Interviewer: What is the target, and where does the binder sit?

Designer: It is a YceI family protein from a Rhodocyclaceae bacterium. A 65-residue minibinder covers a patch of helices, strands and loops, where hydrophobic side chains lie among acidic ones. All structures and binding effects here come from computation rather than measurement.

Interviewer: The target sequence is: MTRSLIGCLLGLTLVVPAMANEYSGFRPGESRVSFVSTQMNVPVEGRFKRFDGSIHFDPDAPAGGSAHLEVELASIDTGLEEADEEVASAEWFDIAQHPKAIFASSSVEPLGNQLFRIHGQLTIKGKTREIVTDARFEPGAVGAFSGSFKLLRSDYAIGEGMWSDTSVVADEVEIRFRIAAPAQ

The starting binder is: MKKKVSFLEAVRILLEAKRDGEKSVVFLLRDENGTTEVEYEFDDDGNLYVESVDDNYPLADFERV

Structure prediction before any mutation:
Amino acid sequence: MTRSLIGCLLGLTLVVPAMANEYSGFRPGESRVSFVSTQMNVPVEGRFKRFDGSIHFDPDAPAGGSAHLEVELASIDTGLEEADEEVASAEWFDIAQHPKAIFASSSVEPLGNQLFRIHGQLTIKGKTREIVTDARFEPGAVGAFSGSFKLLRSDYAIGEGMWSDTSVVADEVEIRFRIAAPAQ
Amino acid sequence: MKKKVSFLEAVRILLEAKRDGEKSVVFLLRDENGTTEVEYEFDDDGNLYVESVDDNYPLADFERV
């Protein structure tokens, strides 16, 4: 009785074929990071053109998953060159001192139906805040997490001085993402 | 004299006007159909409201009135 239970457990844990469903790495060309900012009551979508990351995710053991993402803030594209230049300044991102936004996950909770709740720390302009986002996972040769979350730019001191008055440039920013990693 | 302003300058003008206690700012927007007057107002709580003739926000020529 005890020998067959131990043998079954060892056999199952020691004879695992290559985990074709496990995802590790990052595919920037199949990923997107964008945002929506409301300015003068108009929603304006922009994006970041350069970012990098490191993803580890096993759909059969999702709680062990992790993500680290770095966004080059100078790669921002709002569609308005003047606005892109303004947000690089010390009152906004202060890119000279803080060139990257950095996300590091802390937990991944399965919610069922390929949905996962991801907790992590987002650092922008030297300010770190916890965020929680729900993401849908799409399996394949390149798997992807897609979702969105909202943040307040004031939590990161983004838009200081006259810009701290949020009545014209809203405090809330919606972050939209698709983060892709190859299957192993 | 009317002065063309970018969208970013229009944002700055609104914020400066609010700081200075102005209740509204009027811009002229020029598009292919002509000139449209757009009034931005700050309500009693300081929130931005626009009830212009047109909700169109082209990134074309704003002019301050």

How do they meet?

Designer: The binder's first helix lies against target M40, L80, M162, W163 and V168, with binder R12 and K18 forming salt bridges to target E86 and D165. Binder strands add Y40, F42, L48 and F62. Each candidate mutates the best binder so far, the incumbent, and is compared with it.

Interviewer: What do you predict L48P does to target engagement?

Designer: Probably weaker engagement, so it is not kept. Binder L48, in the third strand, rests against target M40, N41 and V168 and makes a backbone hydrogen bond to N41. With proline, no reliable arrangement emerges. Proline lacks an amide hydrogen and restricts the backbone, so it may distort the strand.

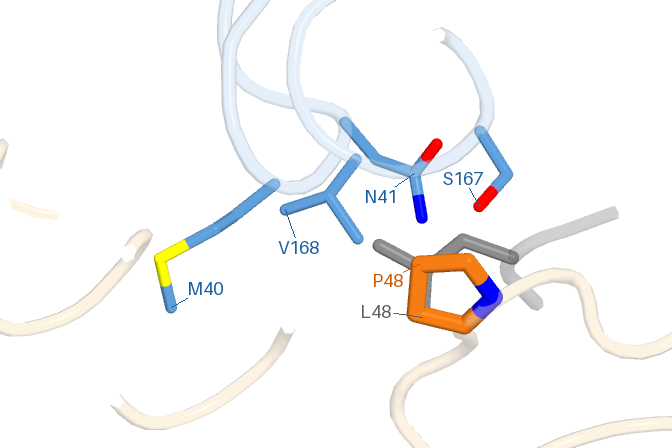
L48P beside target M40, N41, S167 and V168, with the old side chain gray, the new one orange and target residues blue. The close-ups each come from a single predicted structure, whose polar contacts are dashed; the text counts only contacts that most of the models share.

Interviewer: Does binding survive Y40F with L48M intact?

Designer: Yes, it is predicted to stay about the same, and the incumbent stands. In the binder's second strand, F40 touches target M40 as the tyrosine does. Binder M48 keeps target M40 and V168 but gives up N41. Preserving an aromatic ring and a flexible hydrophobic chain apparently suffices.

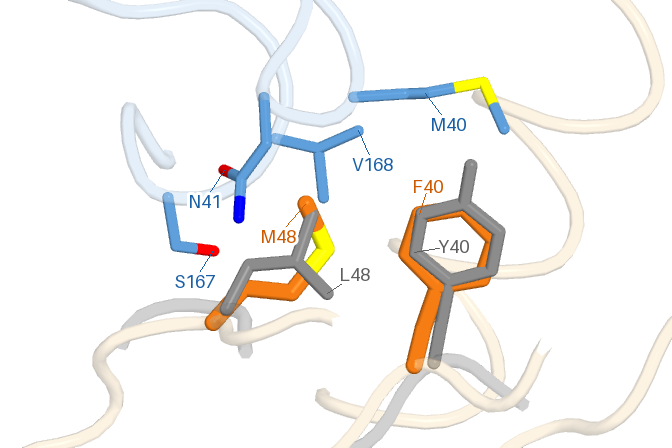
L48M and Y40F with target M40, N41, S167 and V168.

Interviewer: With Y40L and L59A, would the binder hold on more firmly?

Designer: No, far less firmly in the prediction, and both are dropped. Binder Y40 normally meets target M40, while loop residue L59 meets target L80. This candidate cannot be placed with confidence. Shrinking both side chains may leave hydrophobic surface uncovered, but their effects cannot be separated.

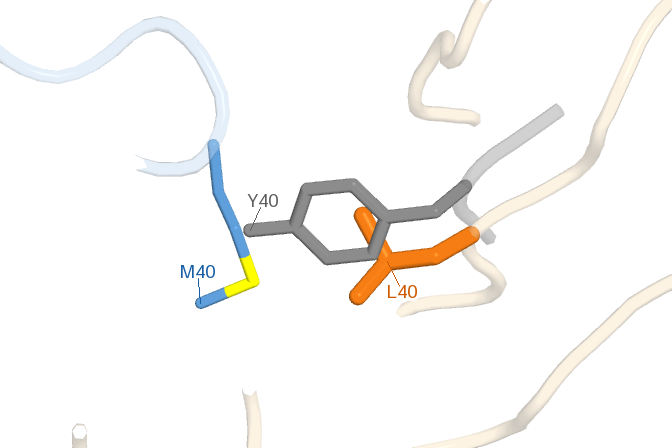
Y40L next to target M40.

Interviewer: Suppose I introduce F7L and Y40L. What happens to binding?

Designer: Predicted binding decreases sharply, so the incumbent stays. Binder F7, in the first helix, contacts target Q39, M40 and L80, and binder Y40 also touches that methionine. With both rings replaced, the binder's position is uncertain. Y40L recurring in a large loss casts suspicion on it without isolating it.

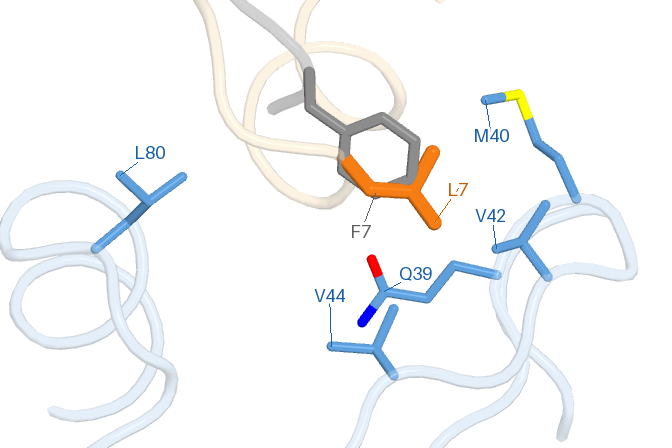
F7L with target Q39, M40, V42, V44 and L80.

Interviewer: Does the variant with F7L and F62N hold on as well as before?

Designer: Yes, about as well by prediction, though it is not adopted. Binder L7 keeps target Q39 but loses M40 and L80, and N62, in the fourth strand, loses the phenylalanine's contact with target M40. These rings seem dispensable, which points further toward Y40L in the previous candidate.

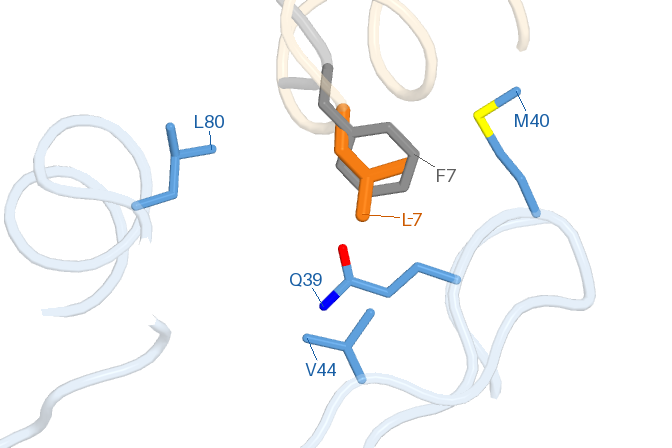
F7L with target Q39, M40, V44 and L80.

Interviewer: Is L8F with L48P expected to keep, gain or lose binding?

Designer: It is expected to lose some, so the pair is set aside. In the binder helix, F8 retains target E86 and W163 and trades E82 for A83. Binder P48 touches target S167 and V168 but leaves M40 and N41. Proline alone is already unfavorable, so this says little about L8F.

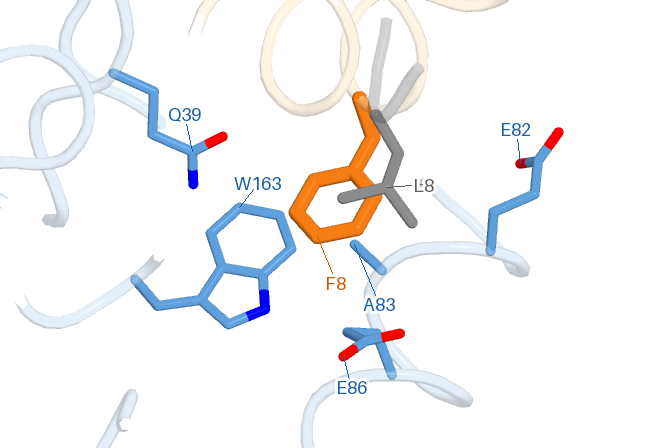
L8F with target Q39, E82, A83, E86 and W163.

Interviewer: What is the predicted consequence of L15F with V50L?

Designer: Probably weaker engagement, and neither is retained. Binder L15 nestles among target M162, W163, D165 and V168. Phenylalanine there loses W163, while binder R12 loses both that tryptophan and its salt bridge to target E86. Loop residue L50 sits more snugly against target N41. The bulkier ring may displace the helix.

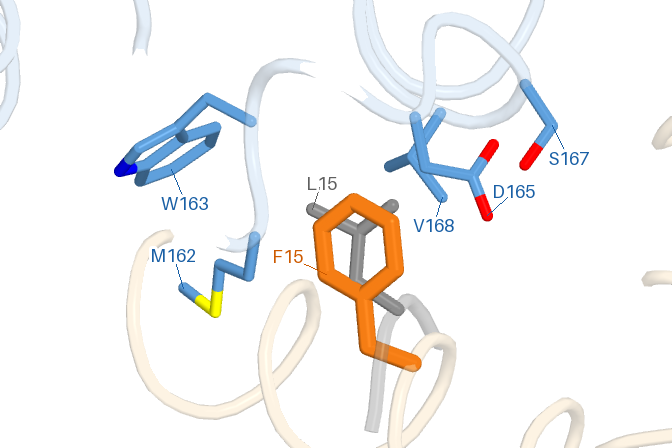
L15F among target M162, W163, D165, S167 and V168.

Interviewer: Does binding come through S6R and L48Y intact?

Designer: No, it is predicted to weaken, leaving the incumbent in place. Binder S6, in the loop before the helix, hydrogen bonds to target E82. Arginine might seem to suit that acid, but there is no dependable structure to inspect. Either its length or tyrosine's bulk in place of L48 could be responsible.

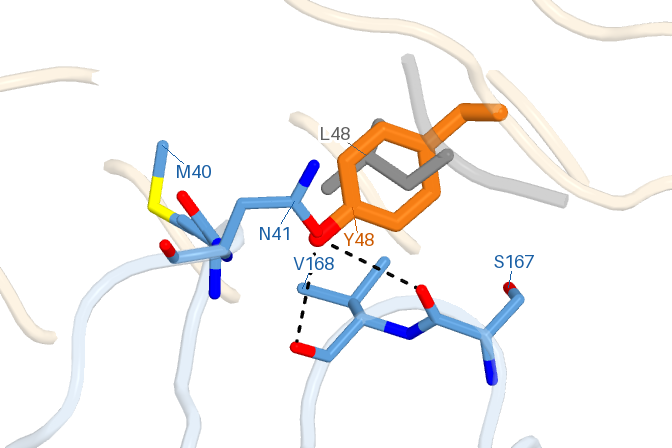
L48Y with target M40, N41, S167 and V168.

Interviewer: Would E16K with L48F give a firmer hold?

Designer: No, the modelled hold is less firm, and both are discarded. Binder E16, on the helix, only grazes target M162, whereas L48 is well within the interface. The new contacts are unresolved. As with tyrosine, a ring may fit poorly at binder position 48, although the charge reversal could also matter.

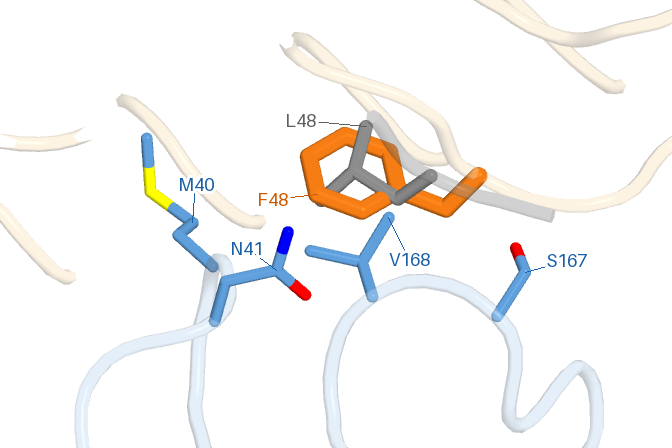
L48F with target M40, N41, S167 and V168.

Interviewer: If I introduce Y40V, what happens?

Designer: Computed binding decreases greatly, so tyrosine stays. No convincing bound arrangement appears, and here a single mutation is responsible. Valine suits strands but is probably too short to cover target M40 as tyrosine does. A need for a broad ring also fits the phenylalanine and leucine candidates.

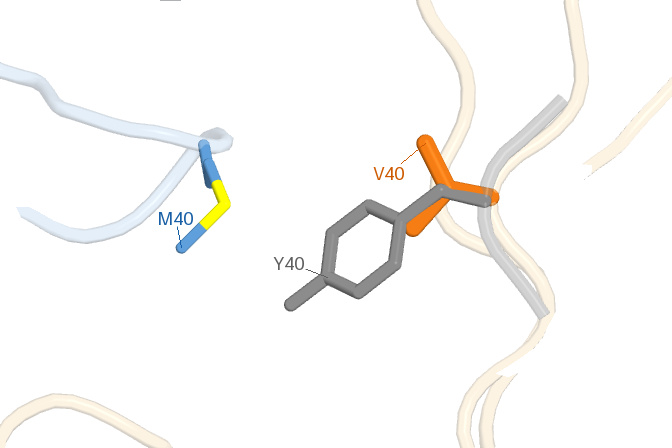
Y40V next to target M40.

Interviewer: Does the V50Q variant hold the target as well as the incumbent?

Designer: Yes, about as well in the prediction, without displacing it. Binder V50 just brushes target N41, and glutamine only skims target M40 and N41. This loop position seems peripheral enough to accept a polar side chain.

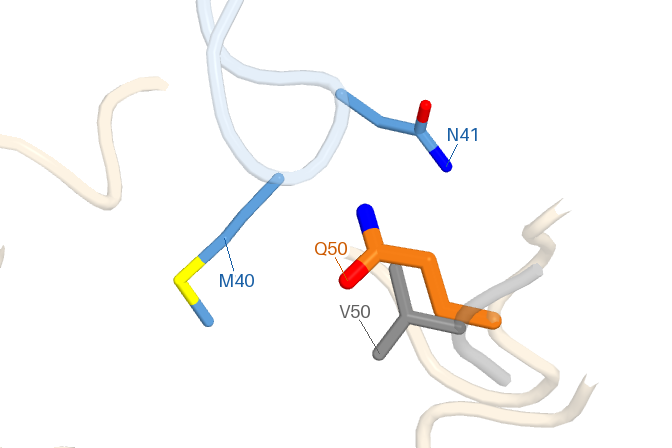
V50Q near target M40 and N41.

Interviewer: Should V11A keep, gain or lose binding?

Designer: It is predicted to gain, and becomes the incumbent. Binder V11 faces target M40, W163 and V168 from the helix, and alanine keeps M40 and W163. Binder F7 shifts from target L80 to V44, binder E16 settles against target M162, and binder S6 and L8 let go of target E82. A smaller side chain plausibly lets the helix seat more comfortably.

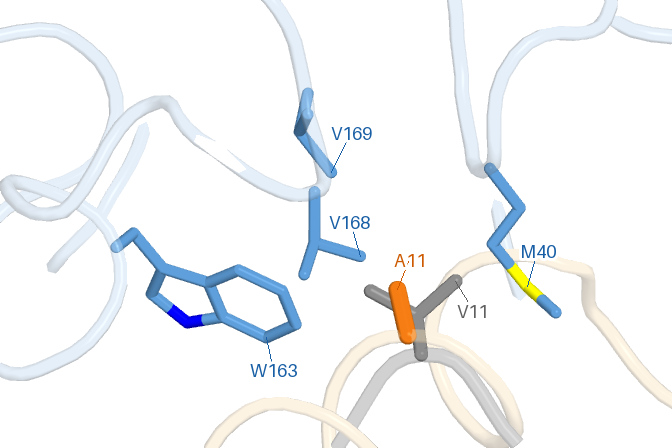
V11A with target M40, W163, V168 and V169.

Interviewer: On that background, what do you predict for L48D?

Designer: Probably weaker engagement, so leucine remains. Binder L48 lies against target M40 and V168, whereas aspartate makes no lasting contact. Binder F42 and F62 also come away from that patch. A short, charged side chain is costly to bury, which likely makes it a poor partner for this hydrophobic surface.

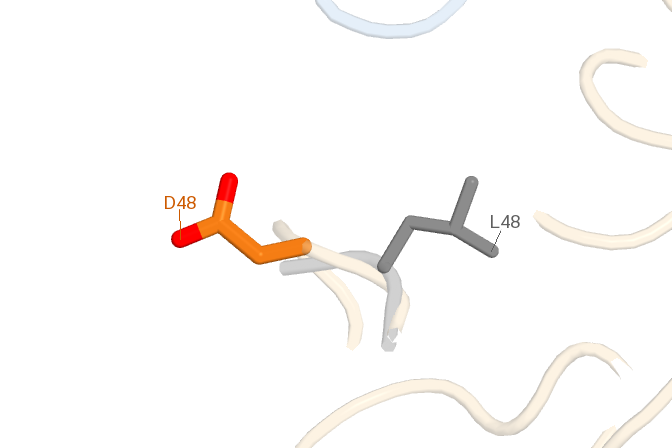
L48D, with the old binder laid onto the new pose and no target residue close enough to draw.

Interviewer: Does binding survive L8F with A11I intact?

Designer: No, modelled binding weakens, and the incumbent holds. Binder F8 keeps target E86 and W163, loses W92, and adds E82 and A83. Binder I11 reaches target Q39, V168 and V169 beyond alanine's contacts. The added contacts do not explain the loss. Isoleucine may prop the helix outward, consistent with alanine outperforming valine.

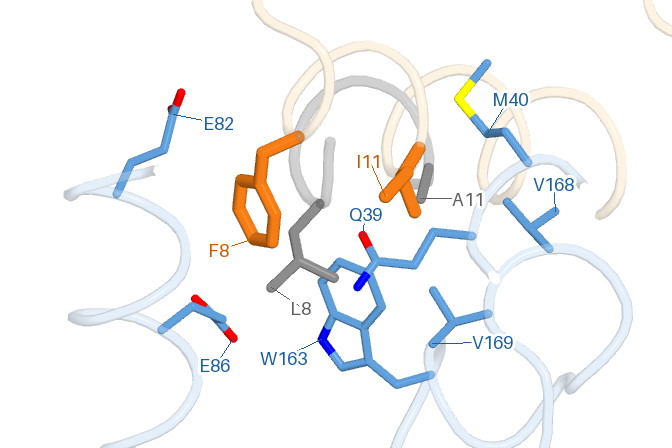
L8F and A11I with target Q39, M40, E82, E86, W163, V168 and V169.

Interviewer: Would K4Q with L8F make the binder hold more firmly?

Designer: Yes, far more firmly by prediction, and both join V11A in the incumbent. Binder position 4, in a loop, has no persistent target contact either way. Binder F8 keeps target E86 and W163 while leaving W92. Binder S6 regains its hydrogen bond to target E82, and target Q39 gains a backbone hydrogen bond with binder F7 and contact with A11. Some packing on target V44 and M40 disappears. The ring may suit W163 when position 11 is small, but neither mutation is tested alone, so the credit belongs to the pair.

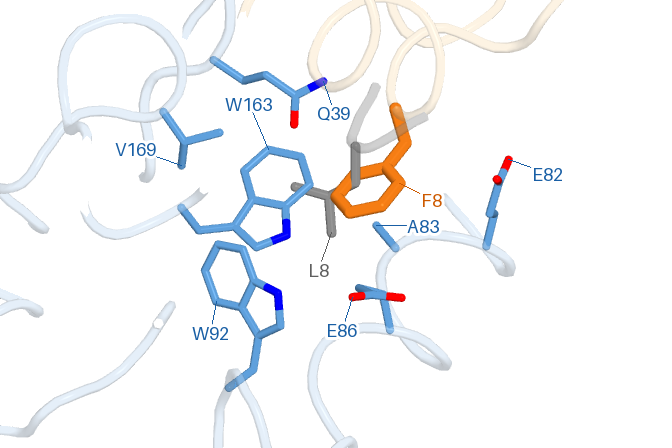
L8F with target Q39, E82, A83, E86, W92, W163 and V169.

Interviewer: Say I introduce L15F and R19K. What happens to binding?

Designer: Predicted binding decreases steeply, so neither carries forward. Binder F15 touches the same target residues as leucine, and K19, further along the helix, loses arginine's faint contact with target M162. Binder F7 loses its hydrogen bond to target Q39, and A11 also leaves that residue. Both candidates containing L15F disturb contacts elsewhere on the helix, suggesting crowding, though neither isolates it.

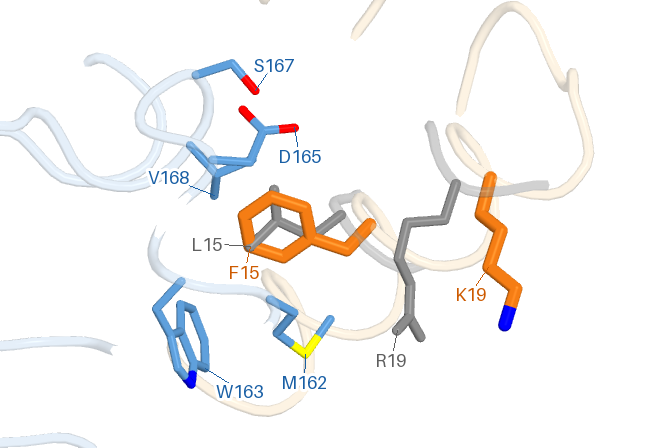
L15F and R19K with target M162, W163, D165, S167 and V168.

Interviewer: Does the K18D variant hold on as well as before?

Designer: No, it is expected to hold less well, and lysine is kept. From the helix, binder K18 forms a salt bridge with target D165 and a hydrogen bond with S167. Aspartate loses both and puts a negative charge beside D165, so repulsion probably adds to the cost.

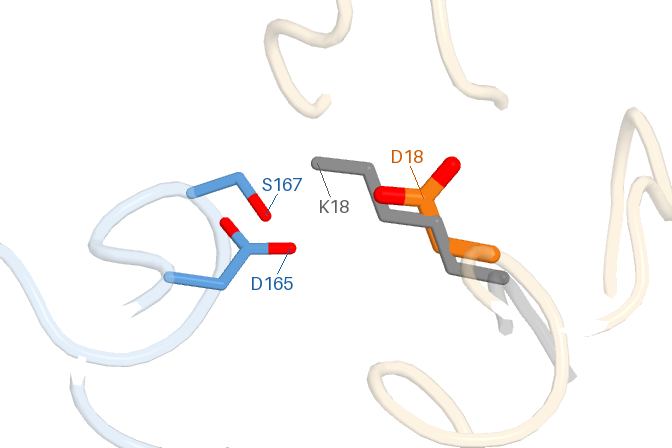
K18D beside target D165 and S167.

Interviewer: Which design comes out best overall?

Designer: The one carrying K4Q, L8F and V11A. It is predicted to bind far better than the start, with a confidently modelled interface.

Its sequence is: MKKQVSFFEAARILLEAKRDGEKSVVFLLRDENGTTEVEYEFDDDGNLYVESVDDNYPLADFERV

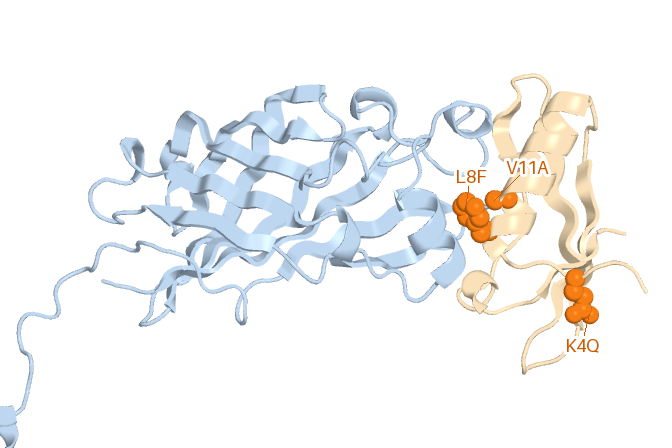
The whole final complex, with the target pale blue, the binder pale orange and the side chains changed from the start as orange spheres.

Interviewer: What does this target want from a binder?

Designer: The predictions favor a helix fitted closely against target M40, W163 and V168. On the binder, that means a small alanine at 11, leucines at 14 and 15, and phenylalanine at 8, whose benefit appears only alongside A11 and Q4. From the strands, they favor an aromatic ring at 40 over target M40, and leucine or methionine at 48. Around that core, binder K18 and R12 supply positive charges for target D165 and E86, and S6 hydrogen bonds to target E82, though only K18 among these is tested alone. Binder positions 7, 50 and 62 appear more forgiving.

They argue against losing the ring at binder position 40, putting proline or aspartate at 48, placing an acid at 18, or enlarging 11. Rings at 15 and 48 also look best avoided, although that evidence comes only from paired mutations.